The target was a Roadblock/LAMTOR2 domain-containing protein from the bacterial candidate phyla. Its site combined a stretch of the N-terminal helix with neighbouring strands and loops, and the binder was an antibody Fv.

Target sequence: MIKEILEKIMEISGVKGVEAITKDGLVIEKLFYENETSDVLGAMVAKINREMEMSIGRSTDTLPIFSTIYTNKHEVLFISKEKFIIVVLAEKNVNIGALIIQIKSVASQIQSQI

Starting Fv: VH: QVQLQESGPGLVKPSETLSLTCTVSGFSVARLWWHWVRQAPGKGLEWLGVINAVGFEPYNTPFTSRLTISVDTSKNQFSLKLSSVTAADTAVYYCARLRSDFGLHWGQGTLVTVSS VL: EIVLTQSPDFQSVTPKEKVTITCRASQSILFFAHWYQQKPDQSPKLLIKHASELLSGIPSRFSGSGSGTDFTLTINSLEAEDAATYYCQQMNIRSVTFGQGTKLEIK

Folding the sequences together gives this model.
Amino acid sequence: MIKEILEKIMEISGVKGVEAITKDGLVIEKLFYENETSDVLGAMVAKINREMEMSIGRSTDTLPIFSTIYTNKHEVLFISKEKFIIVVLAEKNVNIGALIIQIKSVASQIQSQI
Amino acid sequence: QVQLQESGPGLVKPSETLSLTCTVSGFSVARLWWHWVRQAPGKGLEWLGVINAVGFEPYNTPFTSRLTISVDTSKNQFSLKLSSVTAADTAVYYCARLRSDFGLHWGQGTLVTVSS
Amino acid sequence: EIVLTQSPDFQSVTPKEKVTITCRASQSILFFAHWYQQKPDQSPKLLIKHASELLSGIPSRFSGSGSGTDFTLTINSLEAEDAATYYCQQMNIRSVTFGQGTKLEIK
Repeated sequence: MIKEILEKIMEISGVKGVEAITKDGLVIEKLFYENETSDVLGAMVAKINREMEMSIGRSTDTLPIFSTIYTNKHEVLFISKEKFIIVVLAEKNVNIGALIIQIKSVASQIQSQI
Repeated sequence: QVQLQESGPGLVKPSETLSLTCTVSGFSVARLWWHWVRQAPGKGLEWLGVINAVGFEPYNTPFTSRLTISVDTSKNQFSLKLSSVTAADTAVYYCARLRSDFGLHWGQGTLVTVSS
Repeated sequence: EIVLTQSPDFQSVTPKEKVTITCRASQSILFFAHWYQQKPDQSPKLLIKHASELLSGIPSRFSGSGSGTDFTLTINSLEAEDAATYYCQQMNIRSVTFGQGTKLEIK
């Protein structure tokens, strides 16, 4: 189940939520401590990801894009695959190296199941 | 302001089911994660479990066979059922809201005594 | 499961003295430790979030420090109303754990 795969990211200290979304921003699966945050975040990330793909040279076959947005309170991390995006919201000063590794692992697991 | 109020019987007989309700006001129970914690007289804090509105409900391992936590969004409440109680389940039971910083916001607590 | 171990279990202290309470986590929780004060017949009250951030309305004599596995609560000039039991707390997706508690008494 995609839900169980996403739980692995929530085990990292400081993660506030994780979701898998379509490239258009529709939520496939989510796990957030504050539910309403996920809807706004998914739509925002999908829009940003679309603009980035257009700017870098549009292709469904381009290399996966891993992105981090730093704000004054939170970090937003996302990895874009051909059919979906994994989005993570975290507190500042999380173990970023461990989180990136786990996000990549989760994205690969989900891709192998769809 | 979010307010939490525990309610239920203060006395439960051994082998029966302990049942408590936490009424939430000022916020939708569907939006956050909701905890039960207990404290036996003179003892430390013991986390029982958590639930969210989509049914994610990890329980503390010793309680997995006896504990059920549920949410009633229409009444803005969440509930605890602990089956097959003994005197060891005598405690103050707290409901609590998960804070955005991963701390807890506590209700007032209600004493439940398990006695014949 | 992450185990939190507090020290000491009990301490009797003269007013105006400095008190130090420690909490050790069995694995790193970065800075995501919290401290509570619980007075008799009351629910726990959050004093410090994220190891060192004092909540609004908490006297400045309280402070917290630490990261990783080792955390400290300090009361710099103990007041009579500080007689209470103190708990550290952490959380992950599957559990909340508390230290066993530290009871402070005032002489």

All structures and outcomes here were computed, and none was measured. Numbering runs sequentially along each chain, without an antibody scheme, and binder residues are marked heavy or light.

Trial 1 made light F32M in CDR-L1, where the phenylalanine lay against target S13, G14 and E91. With it in place, the binder was predicted to fall far below the start, the initial running best. No reliable bound arrangement emerged. A flexible methionine probably could not replace a flat ring over the backbone that a glycine leaves exposed.

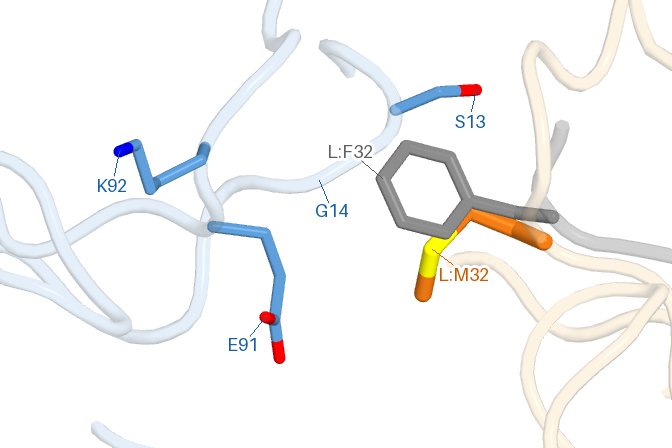
Light F32M with target S13, G14, E91 and K92, showing the old side chain in gray, the new in orange and the target's residues in blue. Throughout, dashed lines are the polar contacts of just the one model drawn; the discussion ignores those that don't recur across predictions.

Trial 2 examined light N92I in CDR-L3, at an asparagine that only grazed target Y33. Predicted binding was greatly diminished, and the complex could not be modelled with confidence. So faint a contact does not explain the loss, though the polar amide may have helped shape the loop.

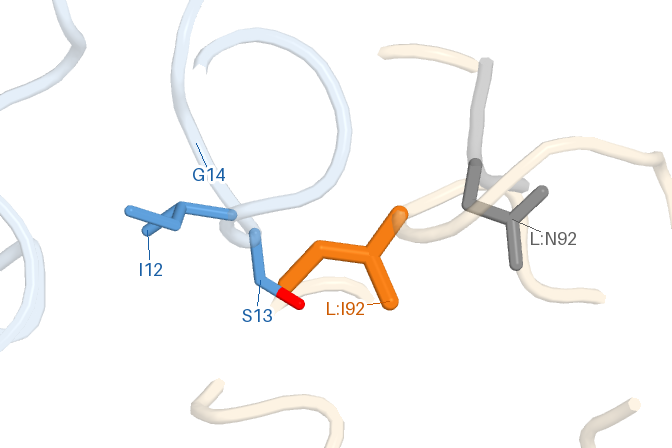
Light N92I, overlaid on the earlier design's pose, near target I12, S13 and G14.

Trial 3 made light F31I, replacing a CDR-L1 ring that rested on target N93. The variant showed greatly improved predicted binding and became the running best. Isoleucine still met target N93, while light I93 lost its packing against target Y33. These contacts leave the gain unexplained, but a compact side chain may have fitted more easily beside the target loop.

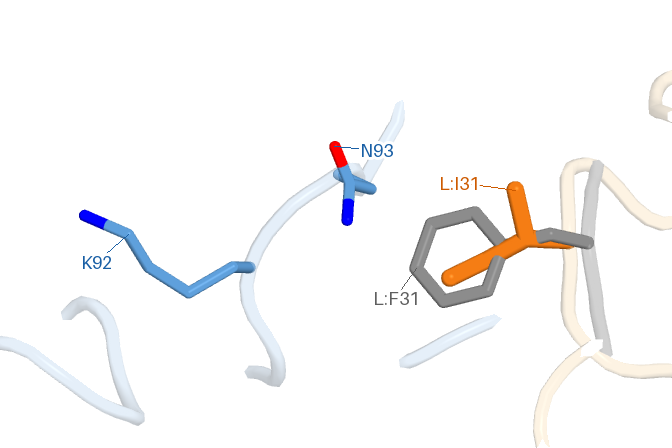
Light F31I beside target K92 and N93.

Trial 4 made light I93P in CDR-L3, where the isoleucine nestled among target E7, M10, E11 and L31. With proline there, the binder was predicted to underperform the running best by a wide margin. Its placement was uncertain. Proline lacks a backbone NH and restricts the chain, so it may have distorted the loop facing the helix.

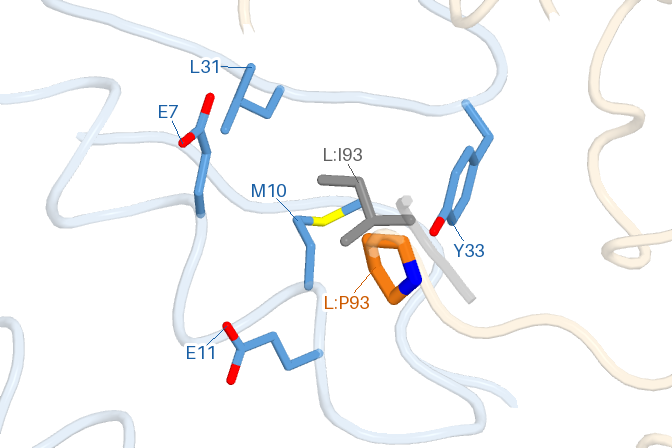
Light I93P among target E7, M10, E11, L31 and Y33.

Trial 5 tested light R94G, at a CDR-L3 arginine that formed salt bridges with target E7 and E11. Computed binding dropped sharply, with no dependable pose. Glycine presumably left these acidic helix residues without a partner and loosened the loop as well.

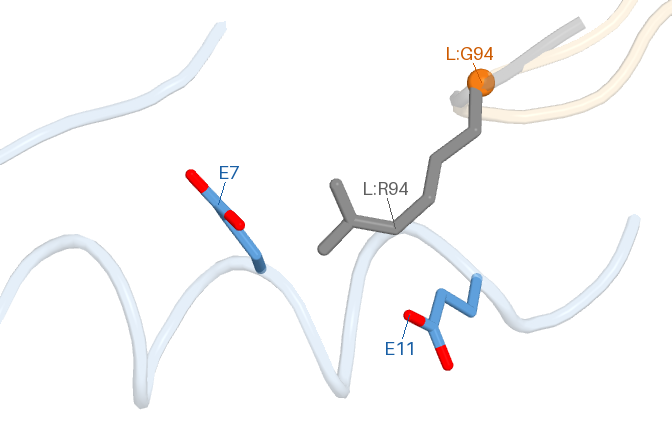
Light R94G, superimposed on the earlier pose, with target E7 and E11.

Trial 6 made light I31E, changing the isoleucine that leaned on target N93. The variant showed reduced binding in the prediction, even though glutamate kept the packing and added a hydrogen bond to the same asparagine. The cost of partly shielding a charge from water may have outweighed that bond.

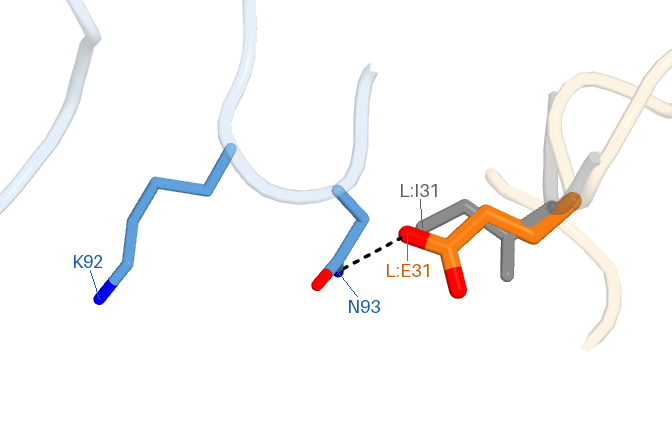
Light I31E next to target K92 and N93.

Trial 7 made light I29A in CDR-L1, at a residue that just brushed target S13. With alanine in place, the binder was predicted to trail the running best badly, and no clear docking was found. Direct contact hardly accounts for this. The isoleucine more likely supported the loop from within, as hydrophobic residues here often do.

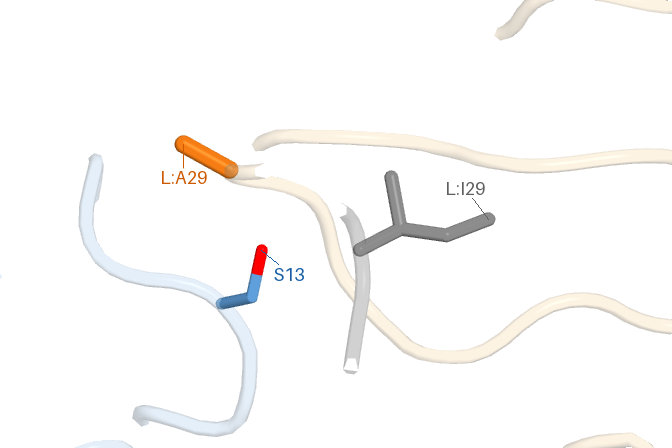
Light I29A, laid over the earlier pose, near target S13.

Trial 8 examined light I93W, again at the isoleucine touching target E7, M10, E11 and L31. Modelled binding was strongly diminished. Tryptophan reached target Y33 but gave up E11, while heavy W33 lost target L31 and heavy F56 lost target E7. The bulky ring seems to have crowded the neighbouring heavy-chain contacts.

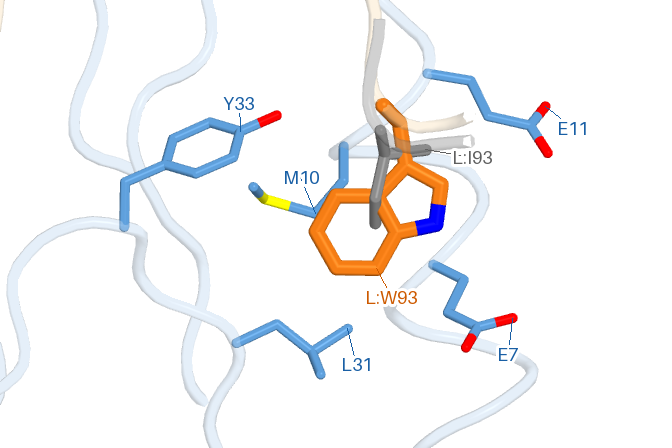
Light I93W with target E7, M10, E11, L31 and Y33.

Trial 9 combined heavy A30L/F102Y with light M91L. Heavy A30 in CDR-H1 had hydrogen-bonded through its backbone to target N35, heavy F102 in CDR-H3 had sat among target G14, K16, Y33 and E91, and light M91 in CDR-L3 had met target Y33. The variant showed much weaker predicted binding and no trustworthy pose. Packing around target Y33 may have suffered, but no single mutation could be blamed.

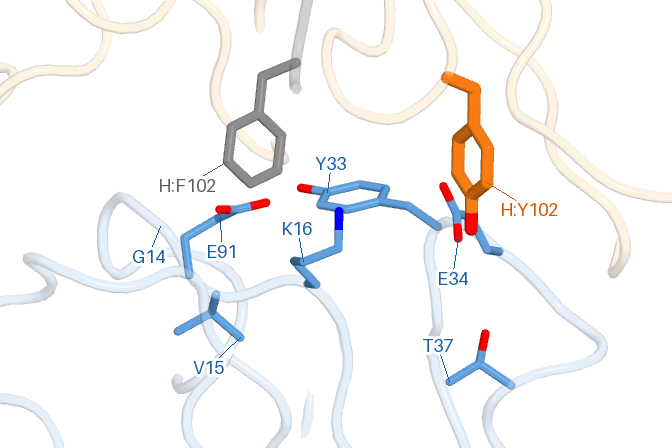
Heavy F102Y, overlaid on the earlier pose, with target G14, K16, Y33, E91 and their neighbours.

Trial 10 made heavy V54D in CDR-H2, where the valine scarcely reached target K3. With aspartate in place, the binder was predicted to outperform the running best, and the mutation was carried forward alongside light F31I. Aspartate made only glancing contact with target K3, K30 and N35, so a general attraction to the lysines is a plausible reason. Nearby contacts shifted too: heavy F56 gained target L31, light I93 traded target L31 for Y33, and light R94 packed against target E7 but lost its salt bridge to E11.

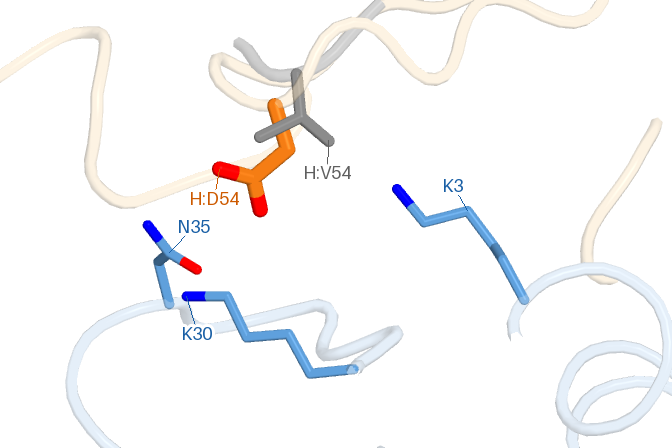
Heavy V54D near target K3, K30 and N35.

Trial 11 examined heavy L32A/W33Q with light I93Y. In CDR-H1, heavy L32 had touched target E34, and heavy W33 had covered target F32 and Y33 while hydrogen-bonding to that phenylalanine's backbone. Light I93 had contacted target E7, M10, E11 and Y33. Predicted binding fell steeply, and the bound geometry was unresolved. Losing the tryptophan and enlarging light I93 were both suspects, but their effects were not separated.

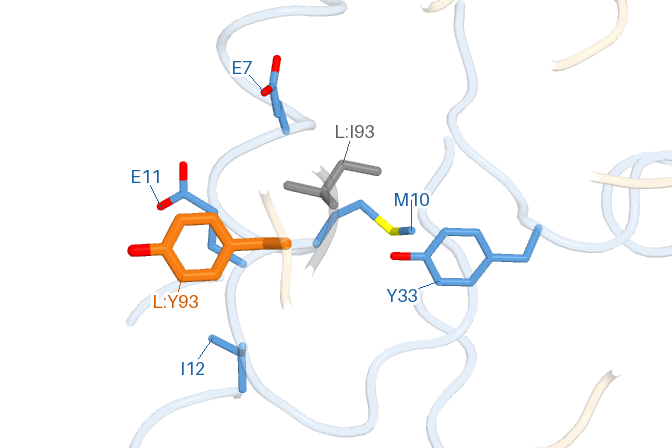
Light I93Y, superimposed on the earlier pose, with target E7, M10, E11, I12 and Y33.

Trial 12 combined heavy R31K/L32V with light L30T. Heavy R31 had a backbone-to-backbone hydrogen bond with target N35, plus packing and a salt bridge with target E36. Heavy L32 lay on target E34, and light L30 in CDR-L1 on target S13 and V94. The variant showed improved predicted binding and became the running best, with all three mutations retained.

Lysine kept the backbone bond and packing without the salt bridge, and valine only skimmed target Y33 and E34. Threonine hydrogen-bonded to the backbone of target N93 and rested against N95. Elsewhere, heavy F102 gained target V15, light N92 packed against target E11 and bonded to its backbone, and light I93 stopped packing against target Y33. A small polar residue may have suited the target's asparagine-rich loop, but the credit belongs to the set.

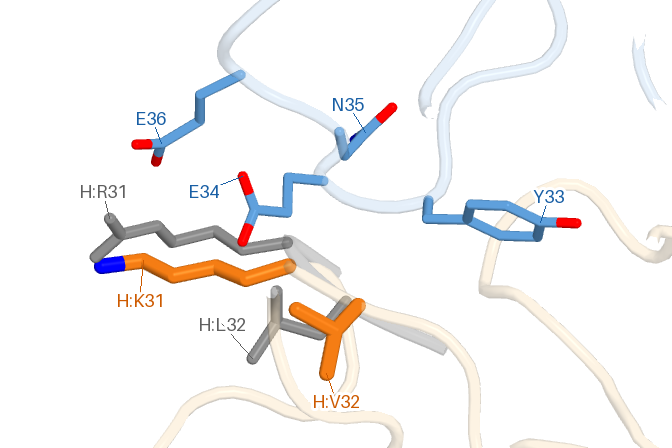
Heavy R31K/L32V beside target Y33, E34, N35 and E36.

Trial 13 made heavy F102Y alone, at the ring surrounded by target G14, V15, K16, Y33 and E91. With tyrosine there, the binder was predicted to underperform the running best. The new residue hydrogen-bonded to the backbones of target G14 and V15 but no longer packed against V15 or K16. Accommodating the hydroxyl apparently cost more than those bonds returned.

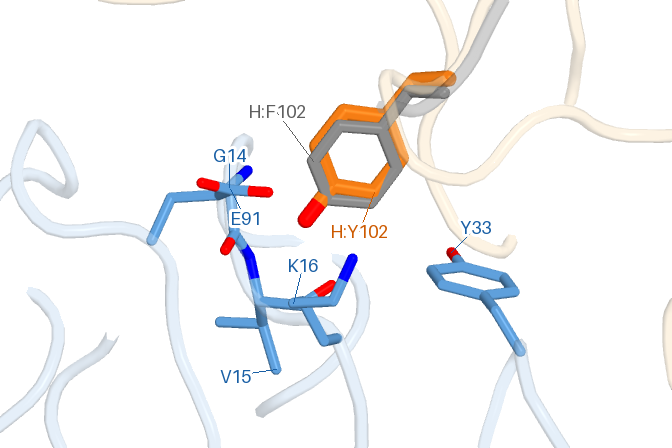
Heavy F102Y among target G14, V15, K16, Y33 and E91.

Trial 14 tested heavy F56Y in CDR-H2, where the ring contacted target E7 and L31. Computed binding was essentially unaffected, and the running best stood. Tyrosine kept those contacts, reached target K3 and hydrogen-bonded to target E7, while heavy K31 lost its packing against target E36. This spot seemed to have room for a hydroxyl without rewarding it.

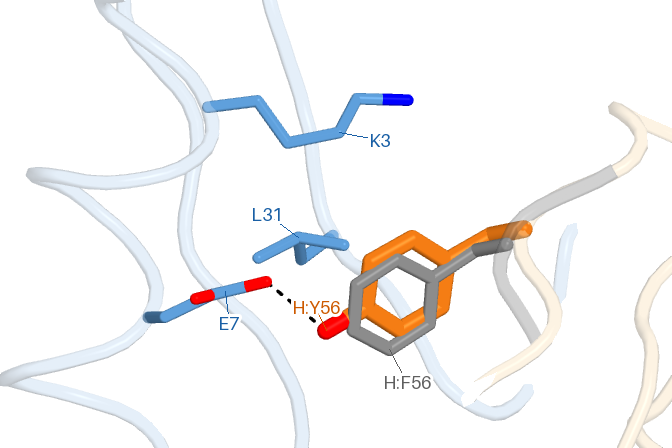
Heavy F56Y with target K3, E7 and L31.

Trial 15 combined heavy S100R/F102Y with light I93W. Heavy S100 in CDR-H3 had bonded through its backbone to target K16, and heavy F102 had the contacts described in trial 13. Light I93 had packed against target M10 and E11, its backbone bonding to target M10 and Y33. The variant showed far poorer predicted binding.

Arginine kept the backbone bond and added a salt bridge to target E34, tyrosine behaved as in trial 13, and tryptophan spread over target E7, M10, E11, L31 and Y33 without the old backbone bonds. Heavy F56 lost target E7 and L31, and light T30 lost its bond to target N93. Both aromatic mutations had been unfavorable alone, so the arginine's own effect remained unknown.

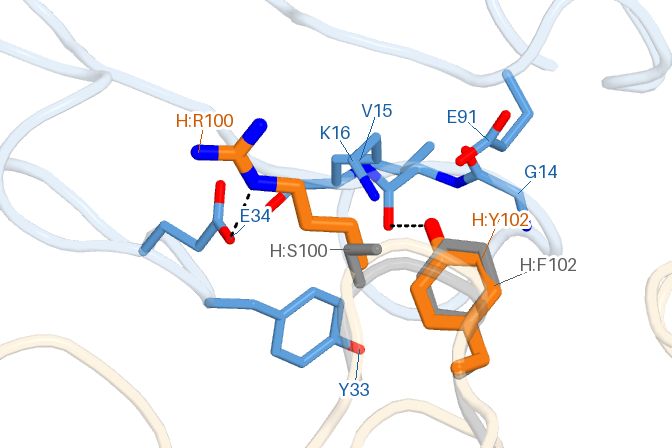
Heavy S100R/F102Y with target G14, V15, K16, Y33, E34 and E91.

Trial 16 made heavy W33Y, where the tryptophan spanned target L31, F32 and Y33 and hydrogen-bonded to the backbone of target F32. With it in place, the binder was predicted to fall far short of the running best. Tyrosine retained only target Y33. Light I93 regained packing there but lost its backbone bond to target M10, and target E11 lost its bond to light N92 and its packing with light R94. The indole's breadth and NH probably helped seat both chains.

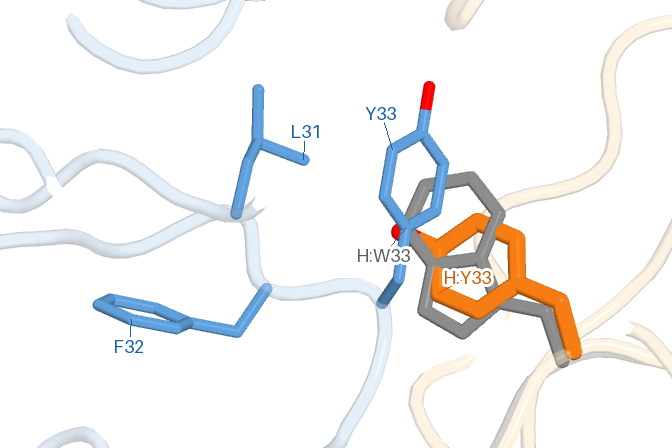
Heavy W33Y against target L31, F32 and Y33.

The overall best was the trial 12 design, carrying heavy R31K/L32V/V54D and light L30T/F31I. It was predicted to bind far better than the start, with a confidently modelled interface.

Its sequence: VH: QVQLQESGPGLVKPSETLSLTCTVSGFSVAKVWWHWVRQAPGKGLEWLGVINADGFEPYNTPFTSRLTISVDTSKNQFSLKLSSVTAADTAVYYCARLRSDFGLHWGQGTLVTVSS VL: EIVLTQSPDFQSVTPKEKVTITCRASQSITIFAHWYQQKPDQSPKLLIKHASELLSGIPSRFSGSGSGTDFTLTINSLEAEDAATYYCQQMNIRSVTFGQGTKLEIK

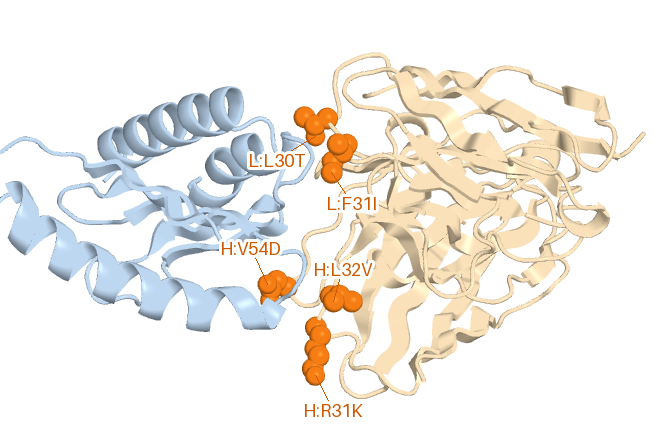
The whole final complex, with the target in pale blue, the binder in pale orange and side chains that differ from the start as orange spheres.

For this target, the predictions favored an aromatic core: tryptophan at heavy 33 along target L31 to Y33, and phenylalanines at heavy 102 and light 32 around target G14 and E91. Heavy 56 accepted phenylalanine or tyrosine. Facing the helix, they favored light N92, I93 and R94, which supplied hydrogen bonding, modest hydrophobic bulk and a positive charge for target E7 and E11. At the rim, they preferred isoleucine at light 31, aspartate at heavy 54 near the target's lysines, and light T30 with heavy K31 and V32 as a set. They argued against proline or tryptophan at light 93, glutamate at light 31, a hydroxyl on heavy F102, and shrinking light I29 despite its marginal contact. Extra hydrogen bonds alone were no guarantee of better predicted binding.